Researcher: The target is rubrerythrin, with this sequence: MASQKLLDLIIEAMKDERHDRKKYKLMMEMTKSDLVRNQIRFAYIDEGIHYKMFRQIYFELTGKWIDVVRPPVKLAPTLIGNVKTSIDGELAAVEMYREIRSMLTLRSQRDRLFRIITDEQEHATRFVYVYSILK

The starting binder is: QDFDNMPPEEMRAFARAFLEEFLADDDGDPFFRSLISEFMRDGLKEAPRNFNDLFSRLYDLGRRRIQ

Folding the sequences together gives this model.
Amino acid sequence: MASQKLLDLIIEAMKDERHDRKKYKLMMEMTKSDLVRNQIRFAYIDEGIHYKMFRQIYFELTGKWIDVVRPPVKLAPTLIGNVKTSIDGELAAVEMYREIRSMLTLRSQRDRLFRIITDEQEHATRFVYVYSILK
Amino acid sequence: QDFDNMPPEEMRAFARAFLEEFLADDDGDPFFRSLISEFMRDGLKEAPRNFNDLFSRLYDLGRRRIQ
Repeated sequence: MASQKLLDLIIEAMKDERHDRKKYKLMMEMTKSDLVRNQIRFAYIDEGIHYKMFRQIYFELTGKWIDVVRPPVKLAPTLIGNVKTSIDGELAAVEMYREIRSMLTLRSQRDRLFRIITDEQEHATRFVYVYSILK
Repeated sequence: QDFDNMPPEEMRAFARAFLEEFLADDDGDPFFRSLISEFMRDGLKEAPRNFNDLFSRLYDLGRRRIQ
């Protein structure tokens, strides 16, 4: 049986992924640069996939399909402000998702978490690149 | 259920349902809708071998579309 802590962390991950997908959608609307918008779009697409991947893992562990209410998205007034907070958020996600992965036992679940973790690191790198463009 | 050894027809049906949820939950982004529609049309001609293969193909298509 999956622990309640693991299940609570997966639910928190699903909330974070839904929140960030909406945040990144709005951030893409804050720029006229195709280059900047496409960097954000990489993260936007990935967050949608991540939500479904966590939801699938939850179903594999519990036999139940769930969805979560999206937490409110509060934007900074400027794109660069949102980029800076997104870097912090992506790096915090790396640490939480490493904890989730440490609690998973099936190879396929652990491999899915490895992909998600490395994506969050990629997103932080892309946002640092965007910061360098915008600063 | 053994999600890593699903028969090809079941895996294709799962993949299609999975992708349709993206379209239903799309925040109106035409790029994302186009990506998912292309994958449903062209990317499922061969059934994915498993979940990791399905996700890897979707990631690869997204990357190619963005350049």

Modeller: Every structure and binding outcome here is a computer prediction rather than a measurement.

Researcher: Does the D25E/I66L variant bind more tightly or more loosely than the starting binder?

Modeller: Far more tightly, by prediction. The binder's loop residue D25 only grazes target R21, whereas the longer glutamate forms a salt bridge with it. In binder helix 3, I66 lies against target N38, R41, F42 and I45, and leucine keeps R41 and F42. Binder F14 also gains contact with target W65, and binder D29 with target M28. Neither mutation can be credited alone, and both carry forward into the incumbent, the best design so far.

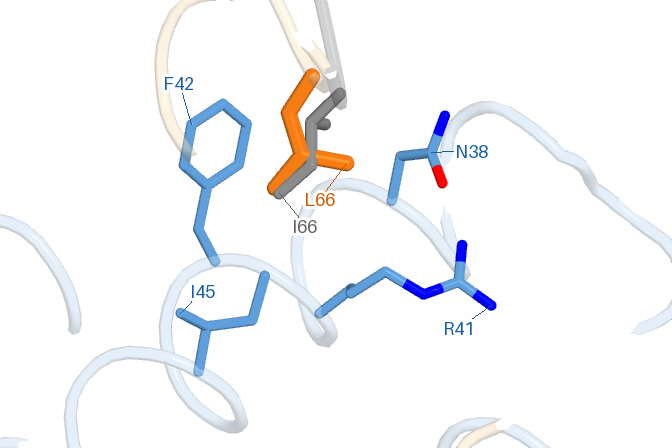
I66L beside target N38, R41, F42 and I45, with the old side chain gray, the new one orange and target residues blue. Here and below, any dashes link polar atoms that lie close in one sampled model; the text counts only contacts that most of the models share.

Researcher: F32I would impair recognition of the target. True?

Modeller: True, predicted recognition suffers badly. Both side chains, in binder helix 2, touch target Y44 and I45, but nearby binder D29 loses its contacts with target K25 and M28 and its backbone hydrogen bond to Y44. The flat ring may support that loop in a way branched isoleucine cannot.

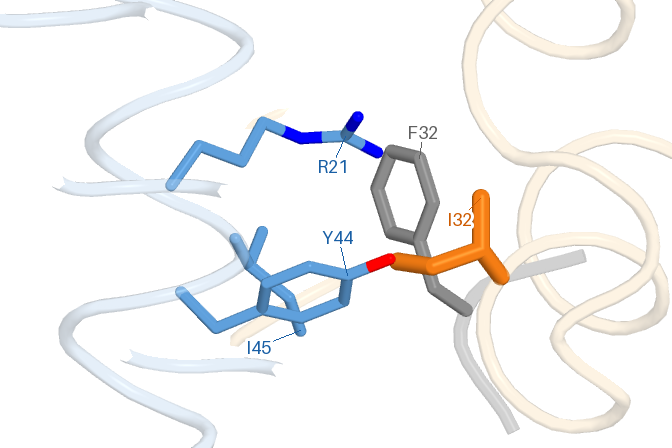
F32I with target R21, Y44 and I45.

Researcher: Does E21D strengthen the binder's hold?

Modeller: No, computed binding gets weaker. E21, in binder helix 1, forms salt bridges with target K52 and R55. Aspartate keeps both and rests against K52, while binder D29 loses target K25 and M28. Reaching the same partners with a shorter side chain may shift the binder at the loop's expense.

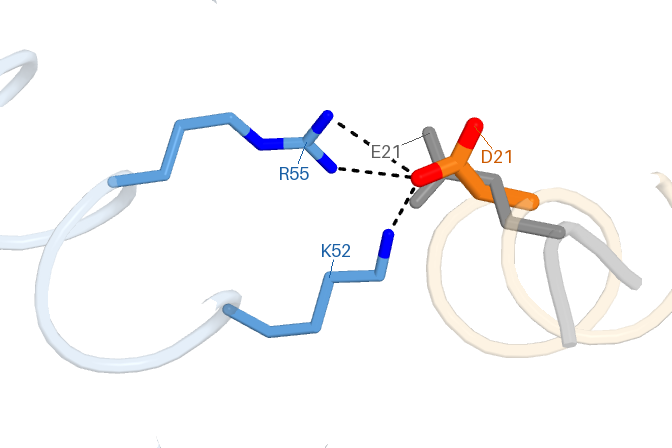
E21D with target K52 and R55.

Researcher: If the D4Y/F32D variant were made, would it lose grip on the target?

Modeller: Yes, its modelled grip loosens greatly, and no reliable bound arrangement emerges. In the incumbent, loop residue D4 only brushes target S108, while F32 covers target Y44 and I45. Putting a charge on that nonpolar patch is a plausible cause, but this step does not separate the two mutations.

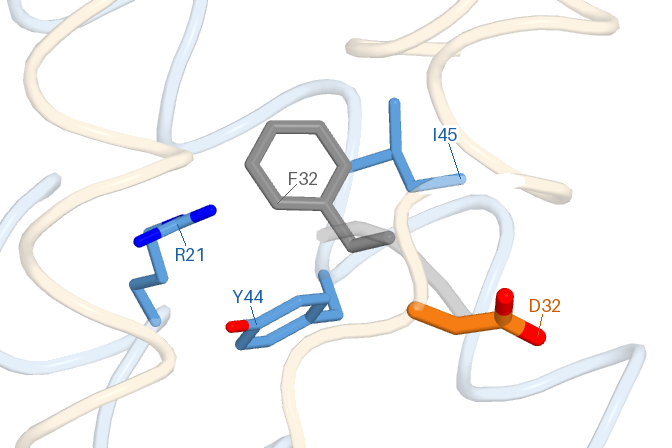
F32D, with the variant laid onto the incumbent's pose, beside target R21, Y44 and I45.

Researcher: Up, down or flat: how does F31Y affect binding?

Modeller: Down, in the prediction. Either ring at this helix 2 position lies against target R41, and the added hydroxyl gains no hydrogen bond to the target. Packing shifts elsewhere, with binder Y59 losing target M53 and binder F55 gaining target I49, but the contacts do not clearly explain the decline.

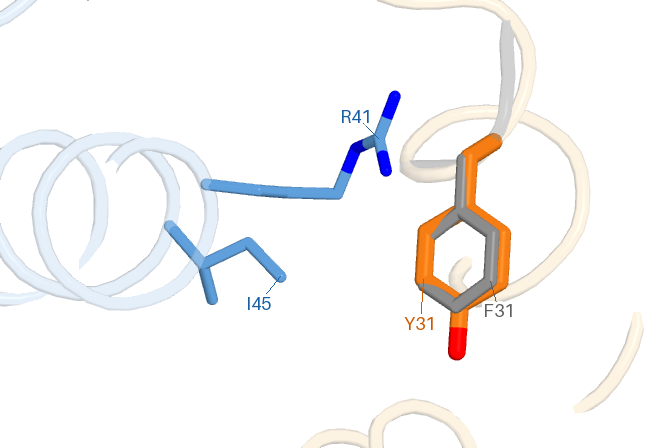
F31Y with target R41 and I45.

Researcher: Is N52H worth synthesizing if my goal is tighter binding?

Modeller: No, it is expected to bind worse. N52, in binder helix 3, hydrogen-bonds to target R112 and to the backbone of target S108. Histidine keeps no lasting contact, and binder F55 loses R112 too. The small amide probably meets a hydrogen-bonding geometry that the bulkier ring cannot.

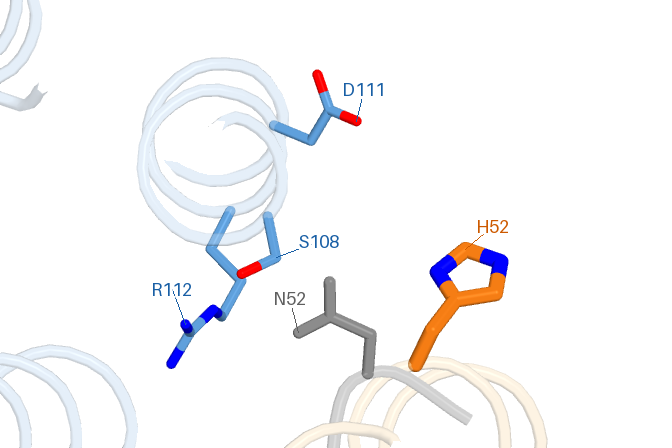
N52H with target S108, D111 and R112.

Researcher: Does E25Q bind more tightly or more loosely than the incumbent?

Modeller: Far more loosely, according to the prediction, and the binder can no longer be placed with confidence. Glutamine is about the size of glutamate but lacks the charge for the loop's salt bridge to target R21. That suggests the negative charge itself matters here.

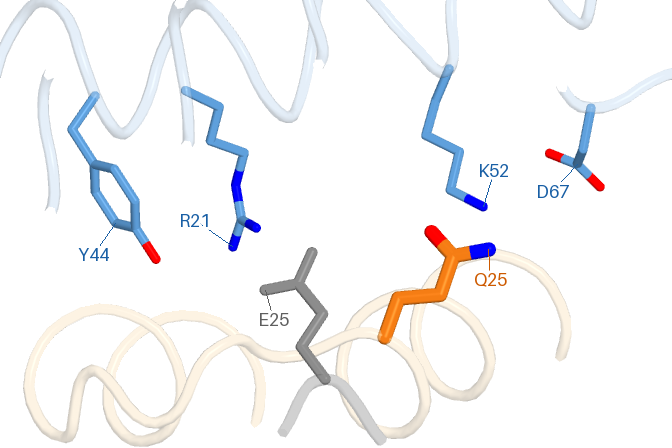
E25Q with target R21, Y44, K52 and D67.

Researcher: Is it true that F22Y would impair recognition?

Modeller: Yes, computed recognition is severely impaired. F22, in binder helix 1, sits against target G48 and K52, where glycine's lack of a side chain leaves room for a ring. Tyrosine adds hydrogen bonds to the backbone of target I45 and I49, but binder F32 loses I45, and binder D29 loses target M28 and its hydrogen bond to target Y44. Accommodating the hydroxyl seems to cost more than its bonds return.

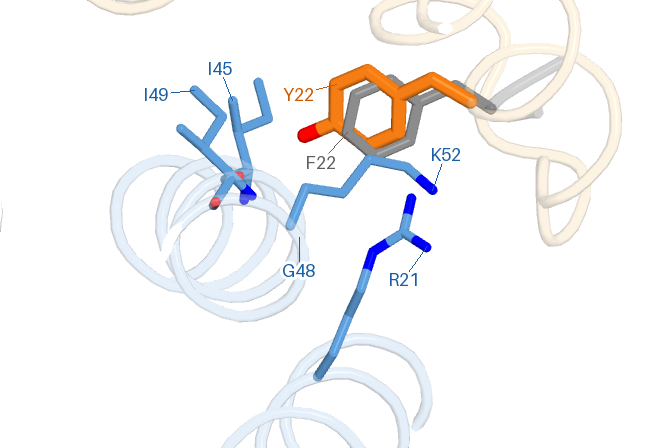
F22Y with target R21, I45, G48, I49 and K52.

Researcher: Does F22L strengthen the hold on the target?

Modeller: No, predicted binding gets much weaker. Leucine keeps target K52 and picks up I49, but leaves G48. Binder D27 switches its salt bridge from target K22 to R21, and binder F14 loses target W65. Taken with the tyrosine result, this suggests a site fitted to a flat, unsubstituted ring.

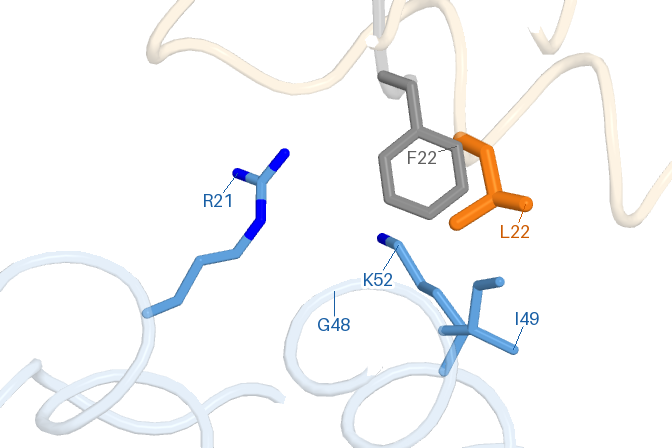
F22L with target R21, G48, I49 and K52.

Researcher: Would the F18I variant lose grip?

Modeller: No, its grip is predicted to tighten. This helix 1 position touches target K52 before and after, and binder F55 now reaches K52 as well. The smaller side chain may let neighboring groups settle around the lysine's hydrocarbon stem. F18I joins the incumbent.

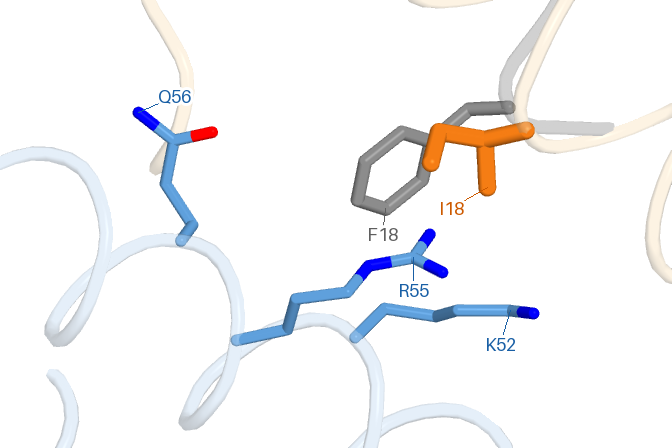
F18I with target K52, R55 and Q56.

Researcher: With I18 in place, does E21D send binding up, down or leave it flat?

Modeller: Sharply down, as modelled. The salt bridges to target K52 and R55 survive, but the aspartate sits near the like charge of target D67. Despite some new contacts, binder I18 loses K52 and binder F32 loses target I45. Glutamate's extra reach appears useful in both backgrounds.

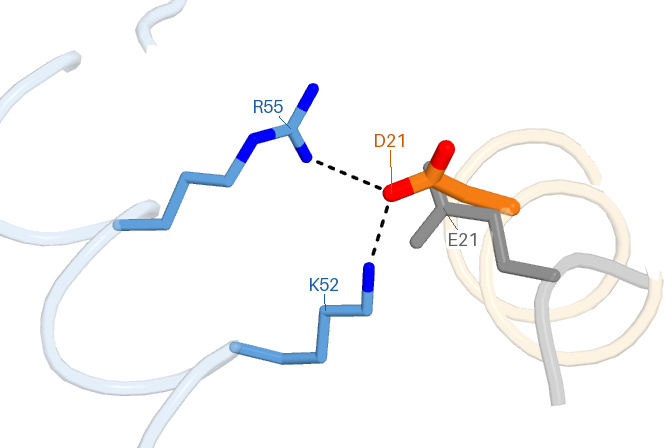
E21D beside target K52 and R55.

Researcher: Would L66R be worth making for tighter binding?

Modeller: No, it is expected to bind far worse, with no dependable placement on the target. The incumbent's L66 nestles against target N38, R41 and F42. Arginine would bring a positive charge next to R41 and remove a compact nonpolar partner for F42, either of which could explain the loss.

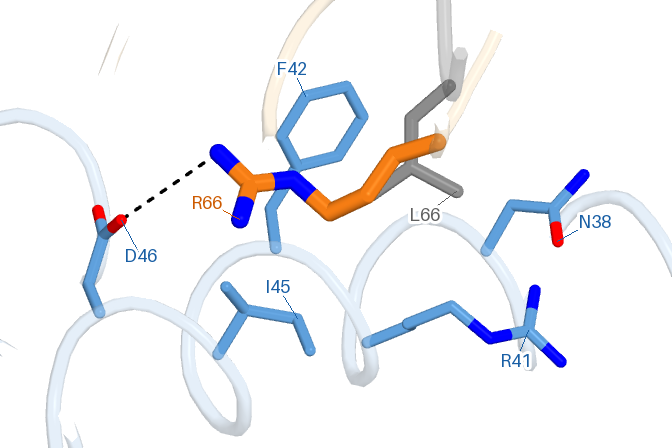
L66R with target N38, R41, F42, I45 and D46.

Researcher: Is F31Q/F55N a tighter or a looser binder than the incumbent?

Modeller: Much looser, by prediction. Binder F31 lies along target R41, whereas glutamine finds no stable partner. F55, in binder helix 3, spans target K52, M53 and R112, and asparagine retains only M53. Binder D29 also loses target M28 and Y44. Trading broad rings for polar amides probably strips away useful packing, though each mutation's share is unknown.

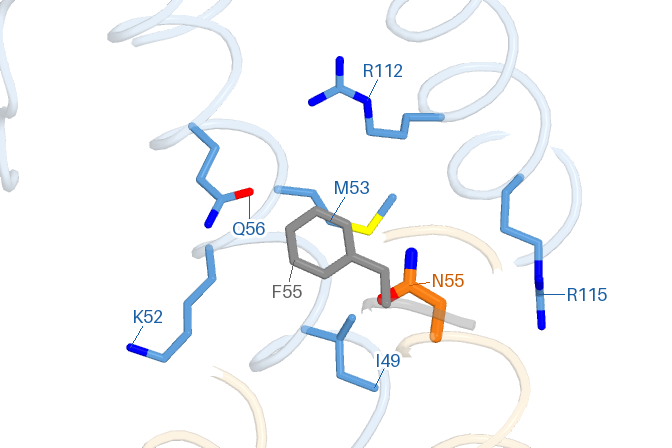
F55N with target I49, K52, M53, Q56, R112 and R115.

Researcher: D29W would impair recognition. True or false?

Modeller: True, modelled recognition falls steeply. The binder's loop residue D29 forms a salt bridge with target R41, makes a backbone hydrogen bond to Y44, and touches K25, M28 and Y44. With tryptophan the binder docks differently, and the new ring meets target L91, V94, E95 and R98. A large neutral group apparently cannot fill aspartate's role at the original site.

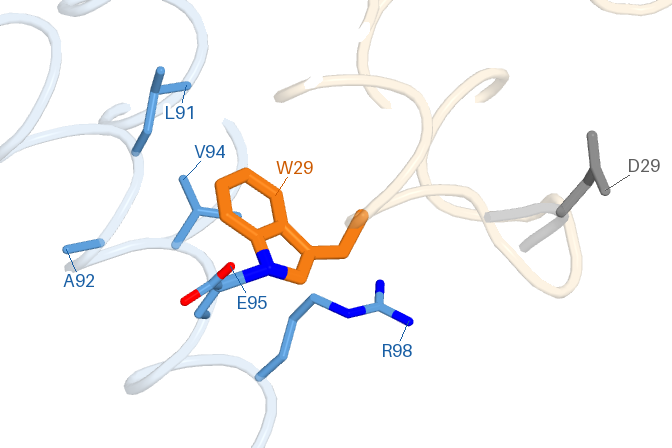
D29W, with the old binder laid onto the new pose, beside target L91, A92, V94, E95 and R98.

Researcher: Does Y59A strengthen the binder's hold?

Modeller: Yes, it strengthens predicted binding. Y59, in binder helix 3, contacts target D46, I49, M53, R115 and D119, and hydrogen-bonds to H50 and D119. Alanine merely skims D46, I49 and R115. However, binder S56 gains a hydrogen bond to target R115, binder D4 gains one to target S108, and binder F55 reaches I49. Removing the bulky ring may let the rest of the helix seat better. Y59A joins the incumbent.

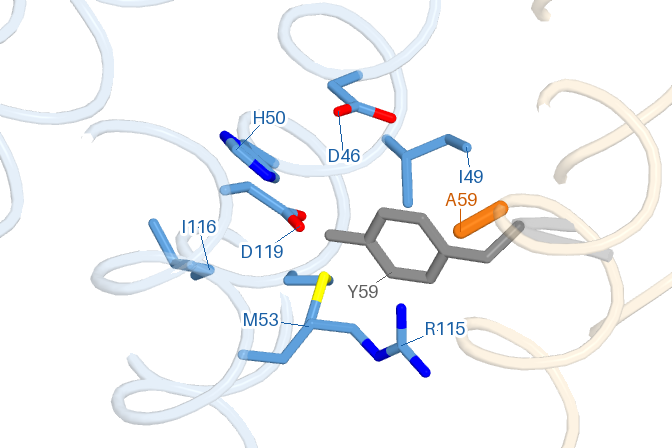
Y59A with target D46, I49, H50, M53, R115, I116 and D119.

Researcher: If F51P were made, would its grip loosen?

Modeller: No, its computed grip stays about the same. Proline touches target Q56 as phenylalanine does, while binder F55 gains Q56 and binder F31 gains target I45. Proline often disrupts helices, but may be tolerated this early in helix 3. With no clear gain, the incumbent keeps F51.

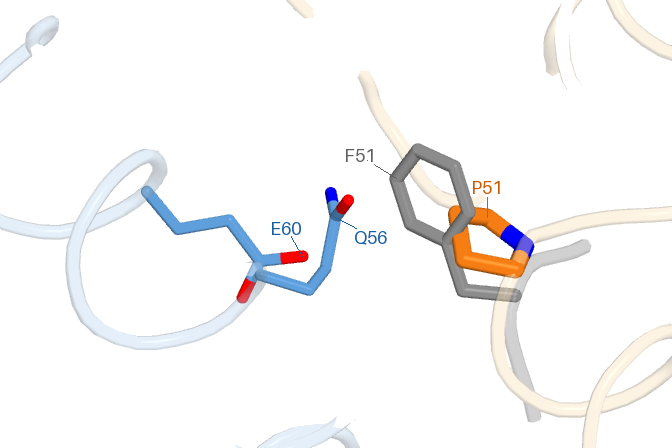
F51P with target Q56 and E60.

Researcher: Up, down or flat for D29E?

Modeller: Far down, in the prediction, with no trustworthy bound structure. Glutamate preserves the charge but adds a methylene group. The binder loop's fit among target K25, M28, R41 and Y44 therefore seems to depend on aspartate's short length, which also fits the tryptophan result.

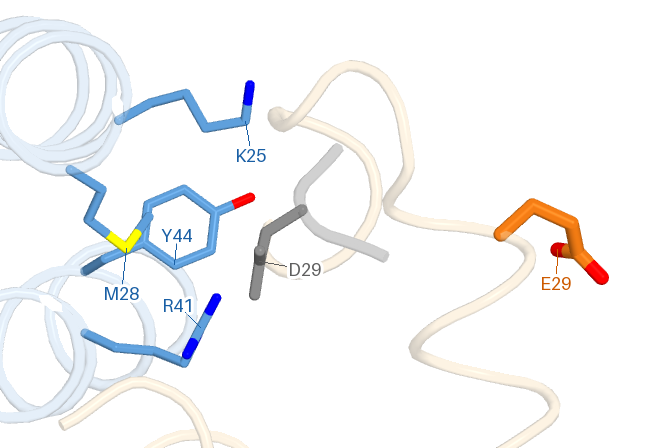
D29E, with the variant laid onto the incumbent's pose, beside target K25, M28, R41 and Y44.

Researcher: Which design ranks best overall?

Modeller: The F18I/D25E/Y59A/I66L variant, which is predicted to bind far better than the start and has a confidently modelled interface. Its sequence is: QDFDNMPPEEMRAFARAILEEFLAEDDGDPFFRSLISEFMRDGLKEAPRNFNDLFSRLADLGRRRLQ

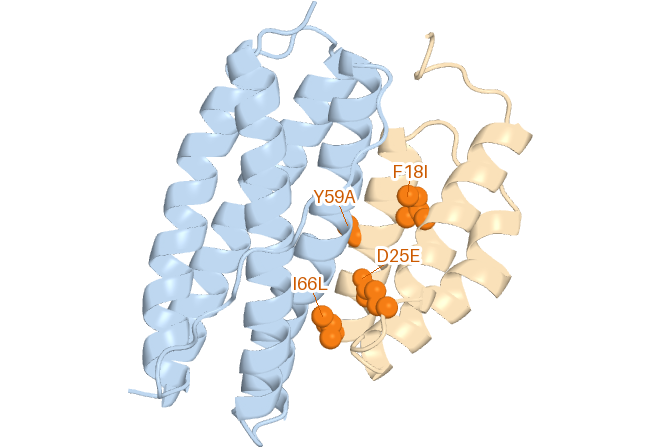
The whole final complex, with the target pale blue, the binder pale orange and the side chains changed by F18I/D25E/Y59A/I66L as orange spheres.

Researcher: What does this target want from a binder?

Modeller: The predictions favor nonpolar packing along the target helix that runs through R41 to M53, bordered by well-placed acids. On the binder, that means phenylalanine at 22 against target G48, I49 and K52, at 32 against target Y44 and I45, and at 31 against target R41. Isoleucine is preferred to phenylalanine at binder position 18, and leucine to arginine at 66. Binder F55 also lies in this core, though its replacement comes only in a paired step.

Among polar groups, they favor binder E21 for target K52 and R55, binder E25 for target R21, and binder D29 for target R41, with side-chain length mattering as well as charge. Binder N52 suits target S108 and R112, alanine beats tyrosine at binder position 59, and position 51 tolerates losing its ring. Binder R63 forms modelled salt bridges with target D46, D119 and E122, but no step tests it.

The predictions argue against exchanging aspartate and glutamate at binder positions 21 and 29, neutralizing 25, enlarging 29 or 52, adding hydroxyls at 22 or 31, and replacing the rings at 22 or 32. They also favor judging a side chain by the fit of the whole interface, since one with many contacts of its own can still be worth trimming.